Interviewer: The target is a pyridoxamine 5'-phosphate oxidase N-terminal domain-containing protein from Actinomycetes: MSVIDEIGRSKHVSLVTFKRDGTGVATPVWHVTEGNELYVVSEAKAWKVKRVRNTGRAEVTVCDLRGRIAPGAASAKGTARLLDEAGTAAAREKLARKYVSSRVGNWFARLLHLRRPPLVAIAVTL

The starting antibody Fv, numbered sequentially along each chain, is: VH: QVQLQESGAGLVKPSETLSLTCGVAGGSIRDANLSWIRQPPGKGLEWIGEILDEDTTYYNPSLKSRVTISVDTSKSQFSLKLSSVTAADTAVYYCARSEDGDSDSNAFDYWGQGTLVTVSS VL: DIQMTQSPSILSASVGDRVTITCRASQSIGNRLAWYQQKPGKAPTLVIYDASKLYSGVPSRFSGTESGTEFTLTISSLQPDDFATYYCQQYRYDSYTFGQGTKLEIK

Predicted structure:
Amino acid sequence: MSVIDEIGRSKHVSLVTFKRDGTGVATPVWHVTEGNELYVVSEAKAWKVKRVRNTGRAEVTVCDLRGRIAPGAASAKGTARLLDEAGTAAAREKLARKYVSSRVGNWFARLLHLRRPPLVAIAVTL
Amino acid sequence: QVQLQESGAGLVKPSETLSLTCGVAGGSIRDANLSWIRQPPGKGLEWIGEILDEDTTYYNPSLKSRVTISVDTSKSQFSLKLSSVTAADTAVYYCARSEDGDSDSNAFDYWGQGTLVTVSS
Amino acid sequence: DIQMTQSPSILSASVGDRVTITCRASQSIGNRLAWYQQKPGKAPTLVIYDASKLYSGVPSRFSGTESGTEFTLTISSLQPDDFATYYCQQYRYDSYTFGQGTKLEIK
Repeated sequence: MSVIDEIGRSKHVSLVTFKRDGTGVATPVWHVTEGNELYVVSEAKAWKVKRVRNTGRAEVTVCDLRGRIAPGAASAKGTARLLDEAGTAAAREKLARKYVSSRVGNWFARLLHLRRPPLVAIAVTL
Repeated sequence: QVQLQESGAGLVKPSETLSLTCGVAGGSIRDANLSWIRQPPGKGLEWIGEILDEDTTYYNPSLKSRVTISVDTSKSQFSLKLSSVTAADTAVYYCARSEDGDSDSNAFDYWGQGTLVTVSS
Repeated sequence: DIQMTQSPSILSASVGDRVTITCRASQSIGNRLAWYQQKPGKAPTLVIYDASKLYSGVPSRFSGTESGTEFTLTISSLQPDDFATYYCQQYRYDSYTFGQGTKLEIK
């Protein structure tokens, strides 16, 4: 089983994004893979989004929901980019198929016309 | 370590453009989110807008038609222009910065000292 | 825009008192709320971020809590340096908003 397959089967990855000075910052995220592309959806103003915009580097490692990494956890380096509105909608749909609870919350928000935070998808090419 | 200093004219005539500059020292301007906030004398704080980089700005919807924020990374400065000012735009103007840290916090941890701009004929 | 409503507008208290200031958001903002302290003639300073996290150098008598869309700032034993105006501010959305402020005065 490939490293990419192990990453794709996992529930969480530690997504490392980089400041301009090379400092990596790790955050645990939900994700979905298709081929060698990994997708994450984030709040548009999150610092991980700004790091991707600034540097375009990413590394992913399988983790638990708190971001803790077991010895030997699957890991891969890649490049990251931000997706446009259509790409973000597509990534959200893929994540919703993997994480059923997020679809219920989105449906209720639309039904009640609640304002939602702006979102953007990150695509990581592994 | 981060220091912010507002500068610009303290008196602006009605219908003209208010123009301020904030100098940023002690960190990369591109690694921070930079905001303008104002406070009319004796009143509360109002967020004007922020700039994340040369291409990414967000503005208070009530001011959006009159406001431009820009950044000059070579000078470590960012600026505010507010057009068509009236007496209602008289305020202390602050620049502020949020820092990339351990969390996704966009709280303003560094503020300039503020500069009073009076709109008067 | 998300409206932030503070209460009370003015709070009179004595040194040593436990005080609580409340801020209500018009819609869910998660934990994306900050509390600032401002003294006359000075810029605001950060006290609490992410609803409950104490900013570096801020005394431990300050604390913040959240419950749904209601947020509180508590000072457990008021000191002379704490008399100031306090603002809450949400940073969840693409437009940030402040509460109208709470002036904490000596009784």

All structures and outcomes here are computed predictions, untested by experiment.

The first design swaps heavy-chain asparagine 33 to methionine and light-chain glutamine 27 to aspartate. What happens?

Designer: Asn33 touches target Trp47 and hydrogen-bonds to Lys50, while Gln27 contacts target Leu114 and Arg115. The pair is predicted to strengthen binding and becomes the running best. Met33 lies against target Trp47 and Lys50, whereas Asp27 has no lasting contact. Methionine's nonpolar packing may explain the gain, though neither swap is isolated.

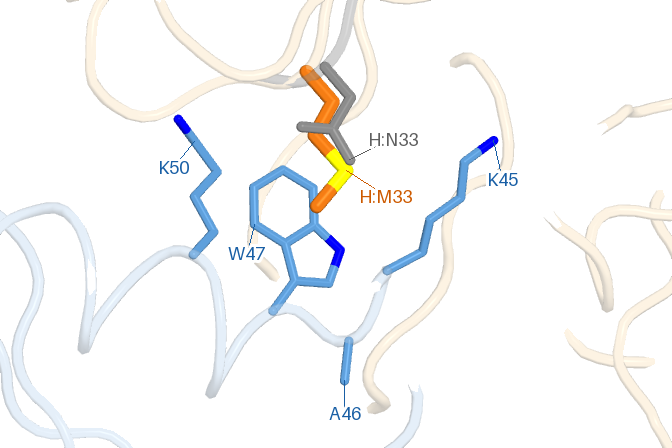
Heavy-chain asparagine 33 to methionine near target Trp47 and Lys50, with the old side chain gray, the new orange and target residues blue. In every panel, a dashed line is a polar contact in that particular model; the discussion ignores those that don't recur across predictions.

Interviewer: What about heavy-chain threonine 56 to aspartate?

Designer: Thr56 only grazes target Arg53. The swap is predicted to weaken binding, although Asp56 forms a salt bridge with that arginine. Perhaps the bridge does not repay the cost of stripping water from both charges.

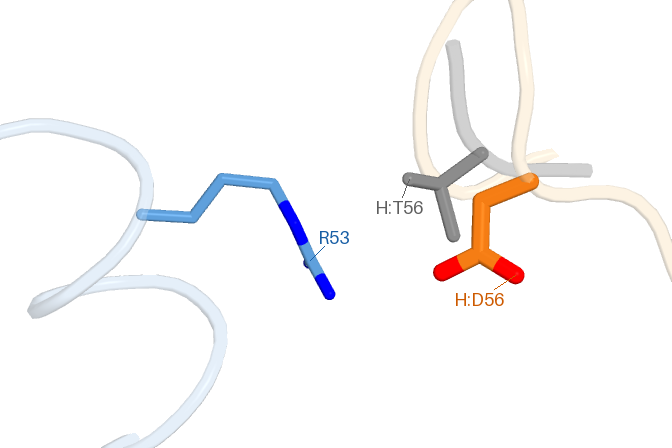
Heavy-chain threonine 56 to aspartate beside target Arg53.

Interviewer: And heavy-chain aspartate 100 to glutamate, with light-chain arginine 92 to glycine?

Designer: Asp100 touches target Lys19 and Trp47 and salt-bridges Arg51; Arg92 pairs with target Glu43. Predicted binding weakens. Glu100 bridges target Lys19 and Arg51, but Gly92 gives up its charge pair, which light-chain Arg32 takes over. Losing the arginine, loosening the loop or lengthening the acid could each be responsible.

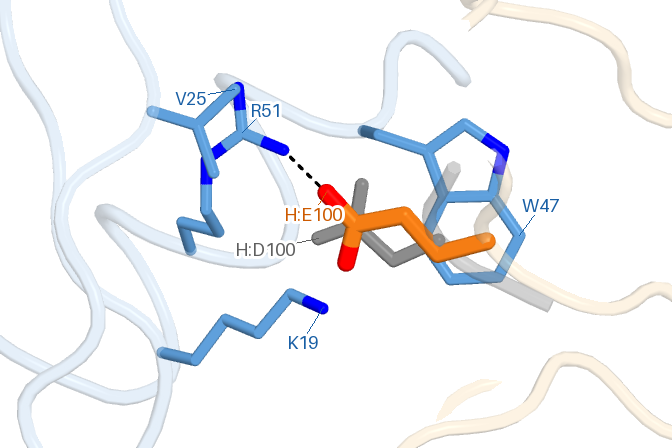
Heavy-chain aspartate 100 to glutamate among target Lys19, Trp47 and Arg51.

Interviewer: How do heavy-chain arginine 30 to serine and methionine 33 to asparagine fare?

Designer: Arg30 rests against target Arg20 despite their like charges, and Met33 against target Trp47 and Lys50. This design is predicted to weaken binding. Ser30 removes the repulsion but loses a backbone hydrogen bond to target Lys50, while Asn33 trades packing on that lysine for a hydrogen bond. That fits a preference for methionine without proving it.

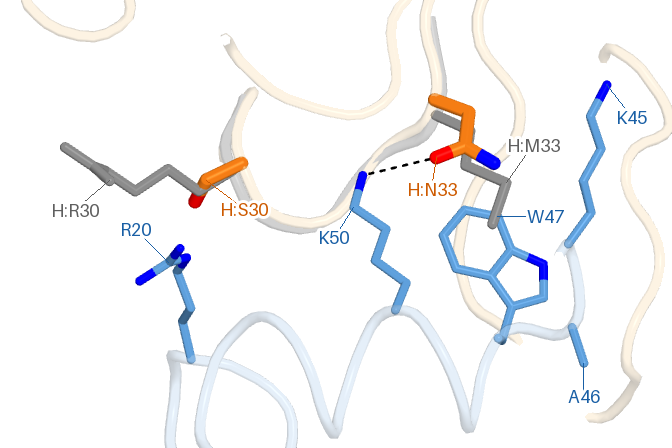
Heavy-chain arginine 30 to serine and methionine 33 to asparagine near target Arg20, Trp47 and Lys50.

Interviewer: Suppose the heavy chain takes aspartate 31 to tryptophan and leucine 52 to tryptophan?

Designer: Asp31 hydrogen-bonds to target Arg20's backbone, and Leu52's backbone bonds to target Lys50. Predicted binding is essentially unchanged, so the running best stays. Trp31 spreads over target Lys19, Arg20, Asn54 and Thr55, and Trp52 over target Lys45, Val49 and Lys50. The contacts do not explain why this extra packing brings no gain.

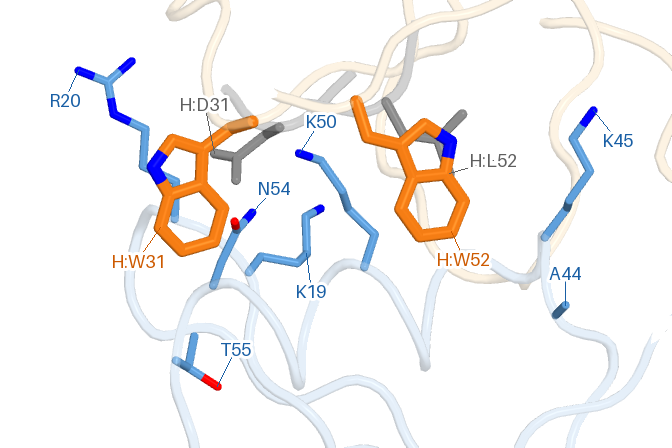
Heavy-chain aspartate 31 to tryptophan and leucine 52 to tryptophan near target Arg20, Lys45 and Lys50.

Interviewer: What of heavy-chain aspartate 31 to glycine and methionine 33 to alanine?

Designer: Asp31 contacts target Arg20, and Met33 target Trp47 and Lys50. Together these swaps are predicted to weaken binding greatly. Gly31 hardly reaches the target, Ala33 keeps only the tryptophan contact, and neighboring backbone hydrogen bonds to target Lys50 and Asn54 disappear. The smaller residues probably leave this loop poorly supported.

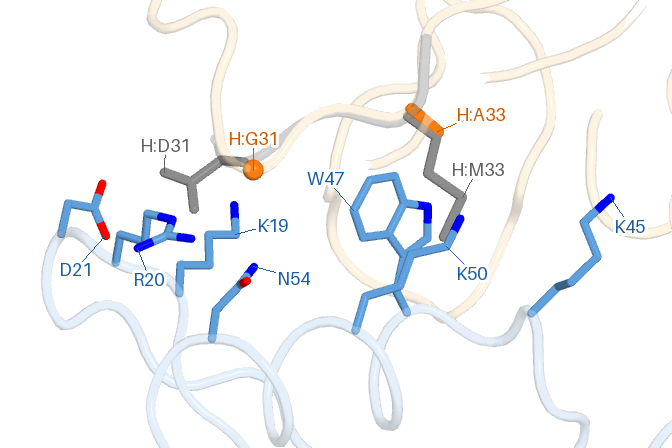
Heavy-chain aspartate 31 to glycine and methionine 33 to alanine near target Arg20, Trp47 and Lys50.

Interviewer: And heavy-chain serine 98 to tyrosine, with light-chain tyrosine 93 to asparagine?

Designer: Ser98 sits against target Trp47, and Tyr93 against target Arg116 and Pro117. Binding is predicted to weaken sharply. No reliable bound arrangement emerges, so crowding at the tryptophan and lost aromatic packing on the target loop are only guesses.

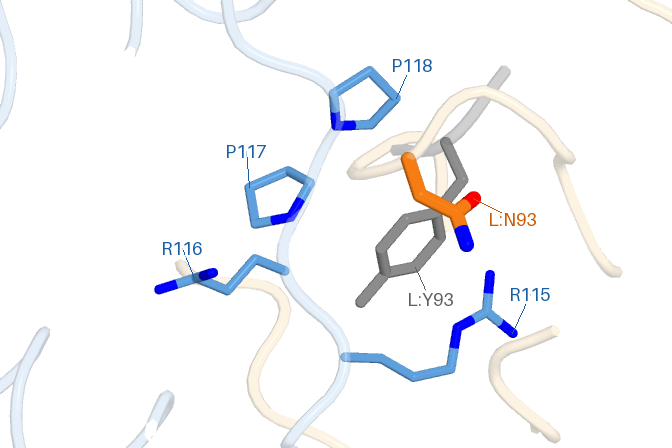
Light-chain tyrosine 93 to asparagine near target Arg115, Arg116, Pro117 and Pro118.

Interviewer: What comes of heavy-chain aspartate 31 to glutamine and aspartate 100 to tyrosine?

Designer: These acids meet a basic target patch, Asp31 at Arg20 and Asp100 at Lys19 and Arg51. The prediction is much weaker binding, with the antibody's placement too uncertain to assign contacts. Removing both negative charges plausibly costs attraction to that patch.

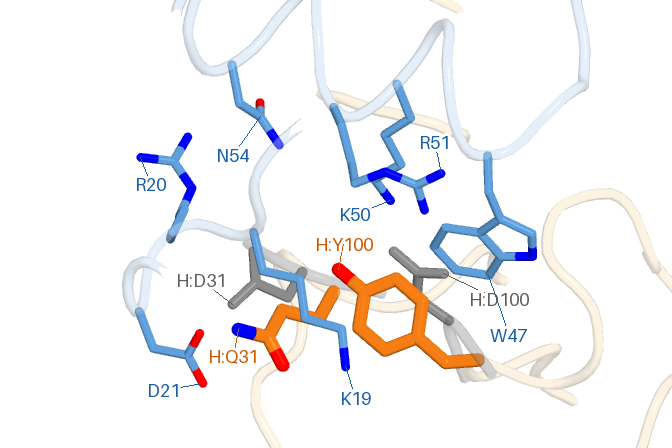
Heavy-chain aspartate 31 to glutamine and aspartate 100 to tyrosine near target Lys19, Arg20 and Arg51.

Interviewer: How about heavy-chain methionine 33 to alanine, with light-chain aspartate 94 to serine?

Designer: Met33 covers target Trp47 and Lys50; Asp94 touches target Pro118 and bonds through its backbone to Lys45. The pair is predicted to weaken binding severely, leaving no dependable model of the complex. Both designs containing Ala33 suffer badly, suggesting that size matters there, though each carries another swap.

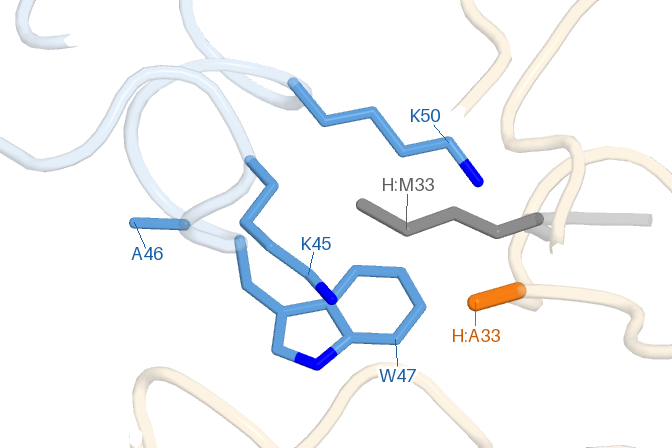
Heavy-chain methionine 33 to alanine beside target Trp47 and Lys50.

Interviewer: What do heavy-chain glutamate 99 to tyrosine and aspartate 100 to asparagine do?

Designer: Glu99 skims target Trp47, and Asp100 salt-bridges target Arg51. The swaps are predicted to weaken binding. Tyr99 gains a backbone hydrogen bond to the tryptophan, but Asn100 offers the arginine only a neutral hydrogen bond. Lost negative charge is a likely cause.

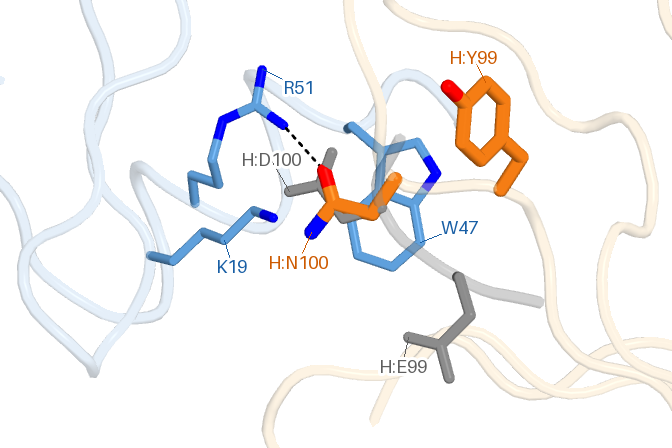
Heavy-chain glutamate 99 to tyrosine and aspartate 100 to asparagine near target Lys19, Trp47 and Arg51.

Interviewer: And heavy-chain threonine 56 to isoleucine, with asparagine 106 to histidine?

Designer: Thr56 brushes target Arg53, as Asn106 does target Lys45 and Trp47. This design is predicted to strengthen binding and becomes the running best. Ile56 packs against target Arg53, while His106 rests on target Lys45 and hydrogen-bonds to its backbone. Arginine and lysine have long hydrocarbon stems, so either swap may help by covering one.

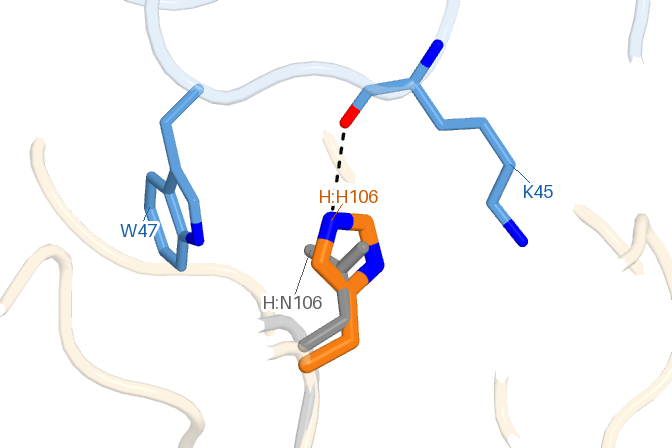
Heavy-chain asparagine 106 to histidine beside target Lys45 and Trp47.

Interviewer: What about heavy-chain glutamate 99 to tryptophan?

Designer: Glu99 still makes only glancing contact with target Trp47. Predicted binding weakens. Trp99 bonds to that residue through its backbone, as Tyr99 does, which needs no ring. The contacts do not explain the loss; the acid may attract this basic surface from a distance.

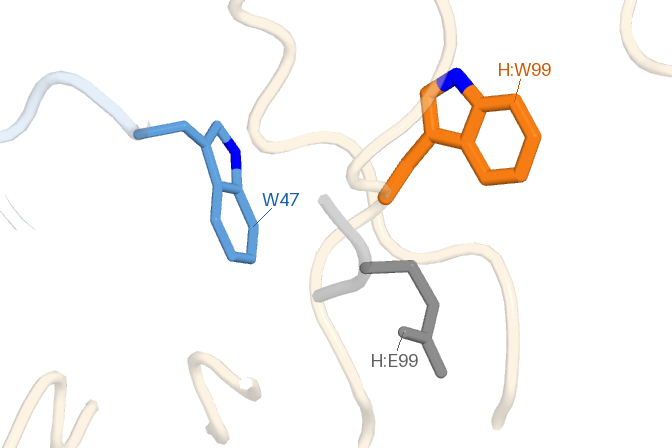
Heavy-chain glutamate 99 to tryptophan beside target Trp47.

Interviewer: How do heavy-chain aspartate 53 to tyrosine and tyrosine 58 to tryptophan compare?

Designer: Asp53 salt-bridges target Lys50 and Arg53, and Tyr58 leans on target Lys45. The combination is predicted to weaken binding greatly. Tyr53 touches target Asn54 and bonds to Lys50's backbone, but the bridges are gone. Since Trp58 retains the old packing, the missing acid seems the likelier cause.

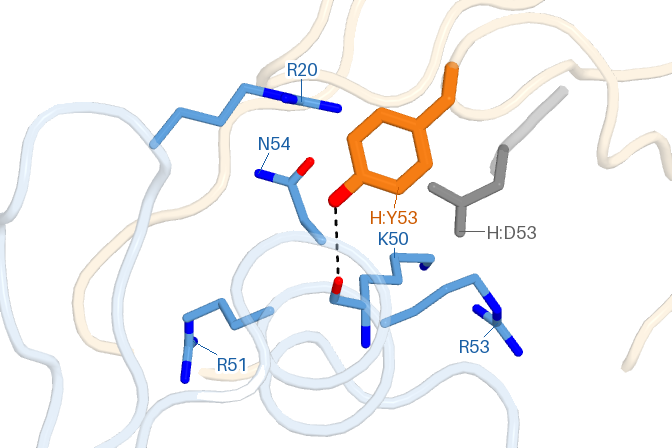
Heavy-chain aspartate 53 to tyrosine near target Lys50, Arg53 and Asn54.

Interviewer: And heavy-chain serine 105 to histidine?

Designer: Ser105's backbone hydrogen-bonds to target Trp47. The swap is predicted to strengthen binding and joins the running best. His105 keeps that bond, while heavy-chain Asp104 gains packing on target Thr27 and hydrogen bonds to the backbones of Trp47 and Lys48. The benefit may come indirectly through loop shape, despite some lost contacts at heavy-chain Arg30 and Asp31.

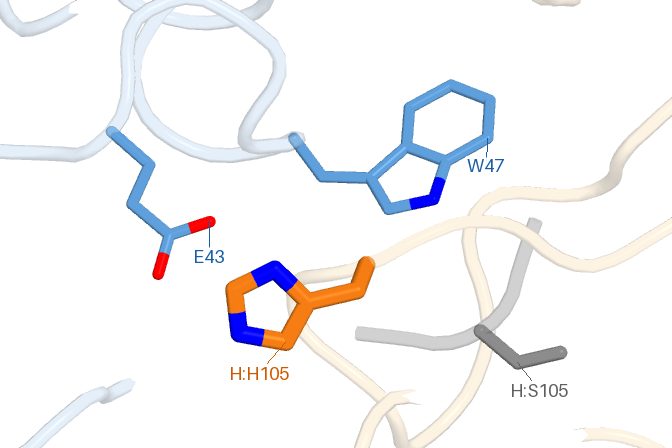
Heavy-chain serine 105 to histidine near target Glu43 and Trp47.

Interviewer: Which design is best overall?

Designer: The one carrying heavy-chain Met33, Ile56, His105 and His106 with light-chain Asp27, predicted to bind far more strongly than the start: VH: QVQLQESGAGLVKPSETLSLTCGVAGGSIRDAMLSWIRQPPGKGLEWIGEILDEDITYYNPSLKSRVTISVDTSKSQFSLKLSSVTAADTAVYYCARSEDGDSDHHAFDYWGQGTLVTVSS VL: DIQMTQSPSILSASVGDRVTITCRASDSIGNRLAWYQQKPGKAPTLVIYDASKLYSGVPSRFSGTESGTEFTLTISSLQPDDFATYYCQQYRYDSYTFGQGTKLEIK

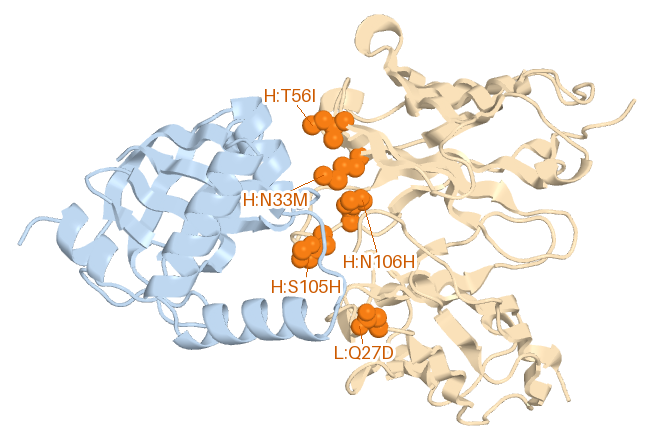
The final complex, target pale blue and antibody pale orange, with side chains differing from the start as orange spheres.

Interviewer: What does this target want from a binder?

Designer: The predictions favor acids facing its basic residues, especially heavy-chain Asp53 at target Lys50 and Arg53, and heavy-chain Asp100 at target Arg51. They also favor packing, with heavy-chain Met33, Ile56 and His106 against target Trp47, Arg53 and Lys45 respectively. These preferences come from paired swaps; only heavy-chain His105 shows a gain in isolation. Light-chain Arg92 supplies a positive charge for target Glu43, while light-chain Tyr93 and Asp94 offer a ring and an acid to the target loop from Arg115 to Pro118.

On the heavy chain, the predictions disfavor shrinking Met33, putting aspartate at 56, and replacing the acids at 53, 99 or 100 with aromatic rings.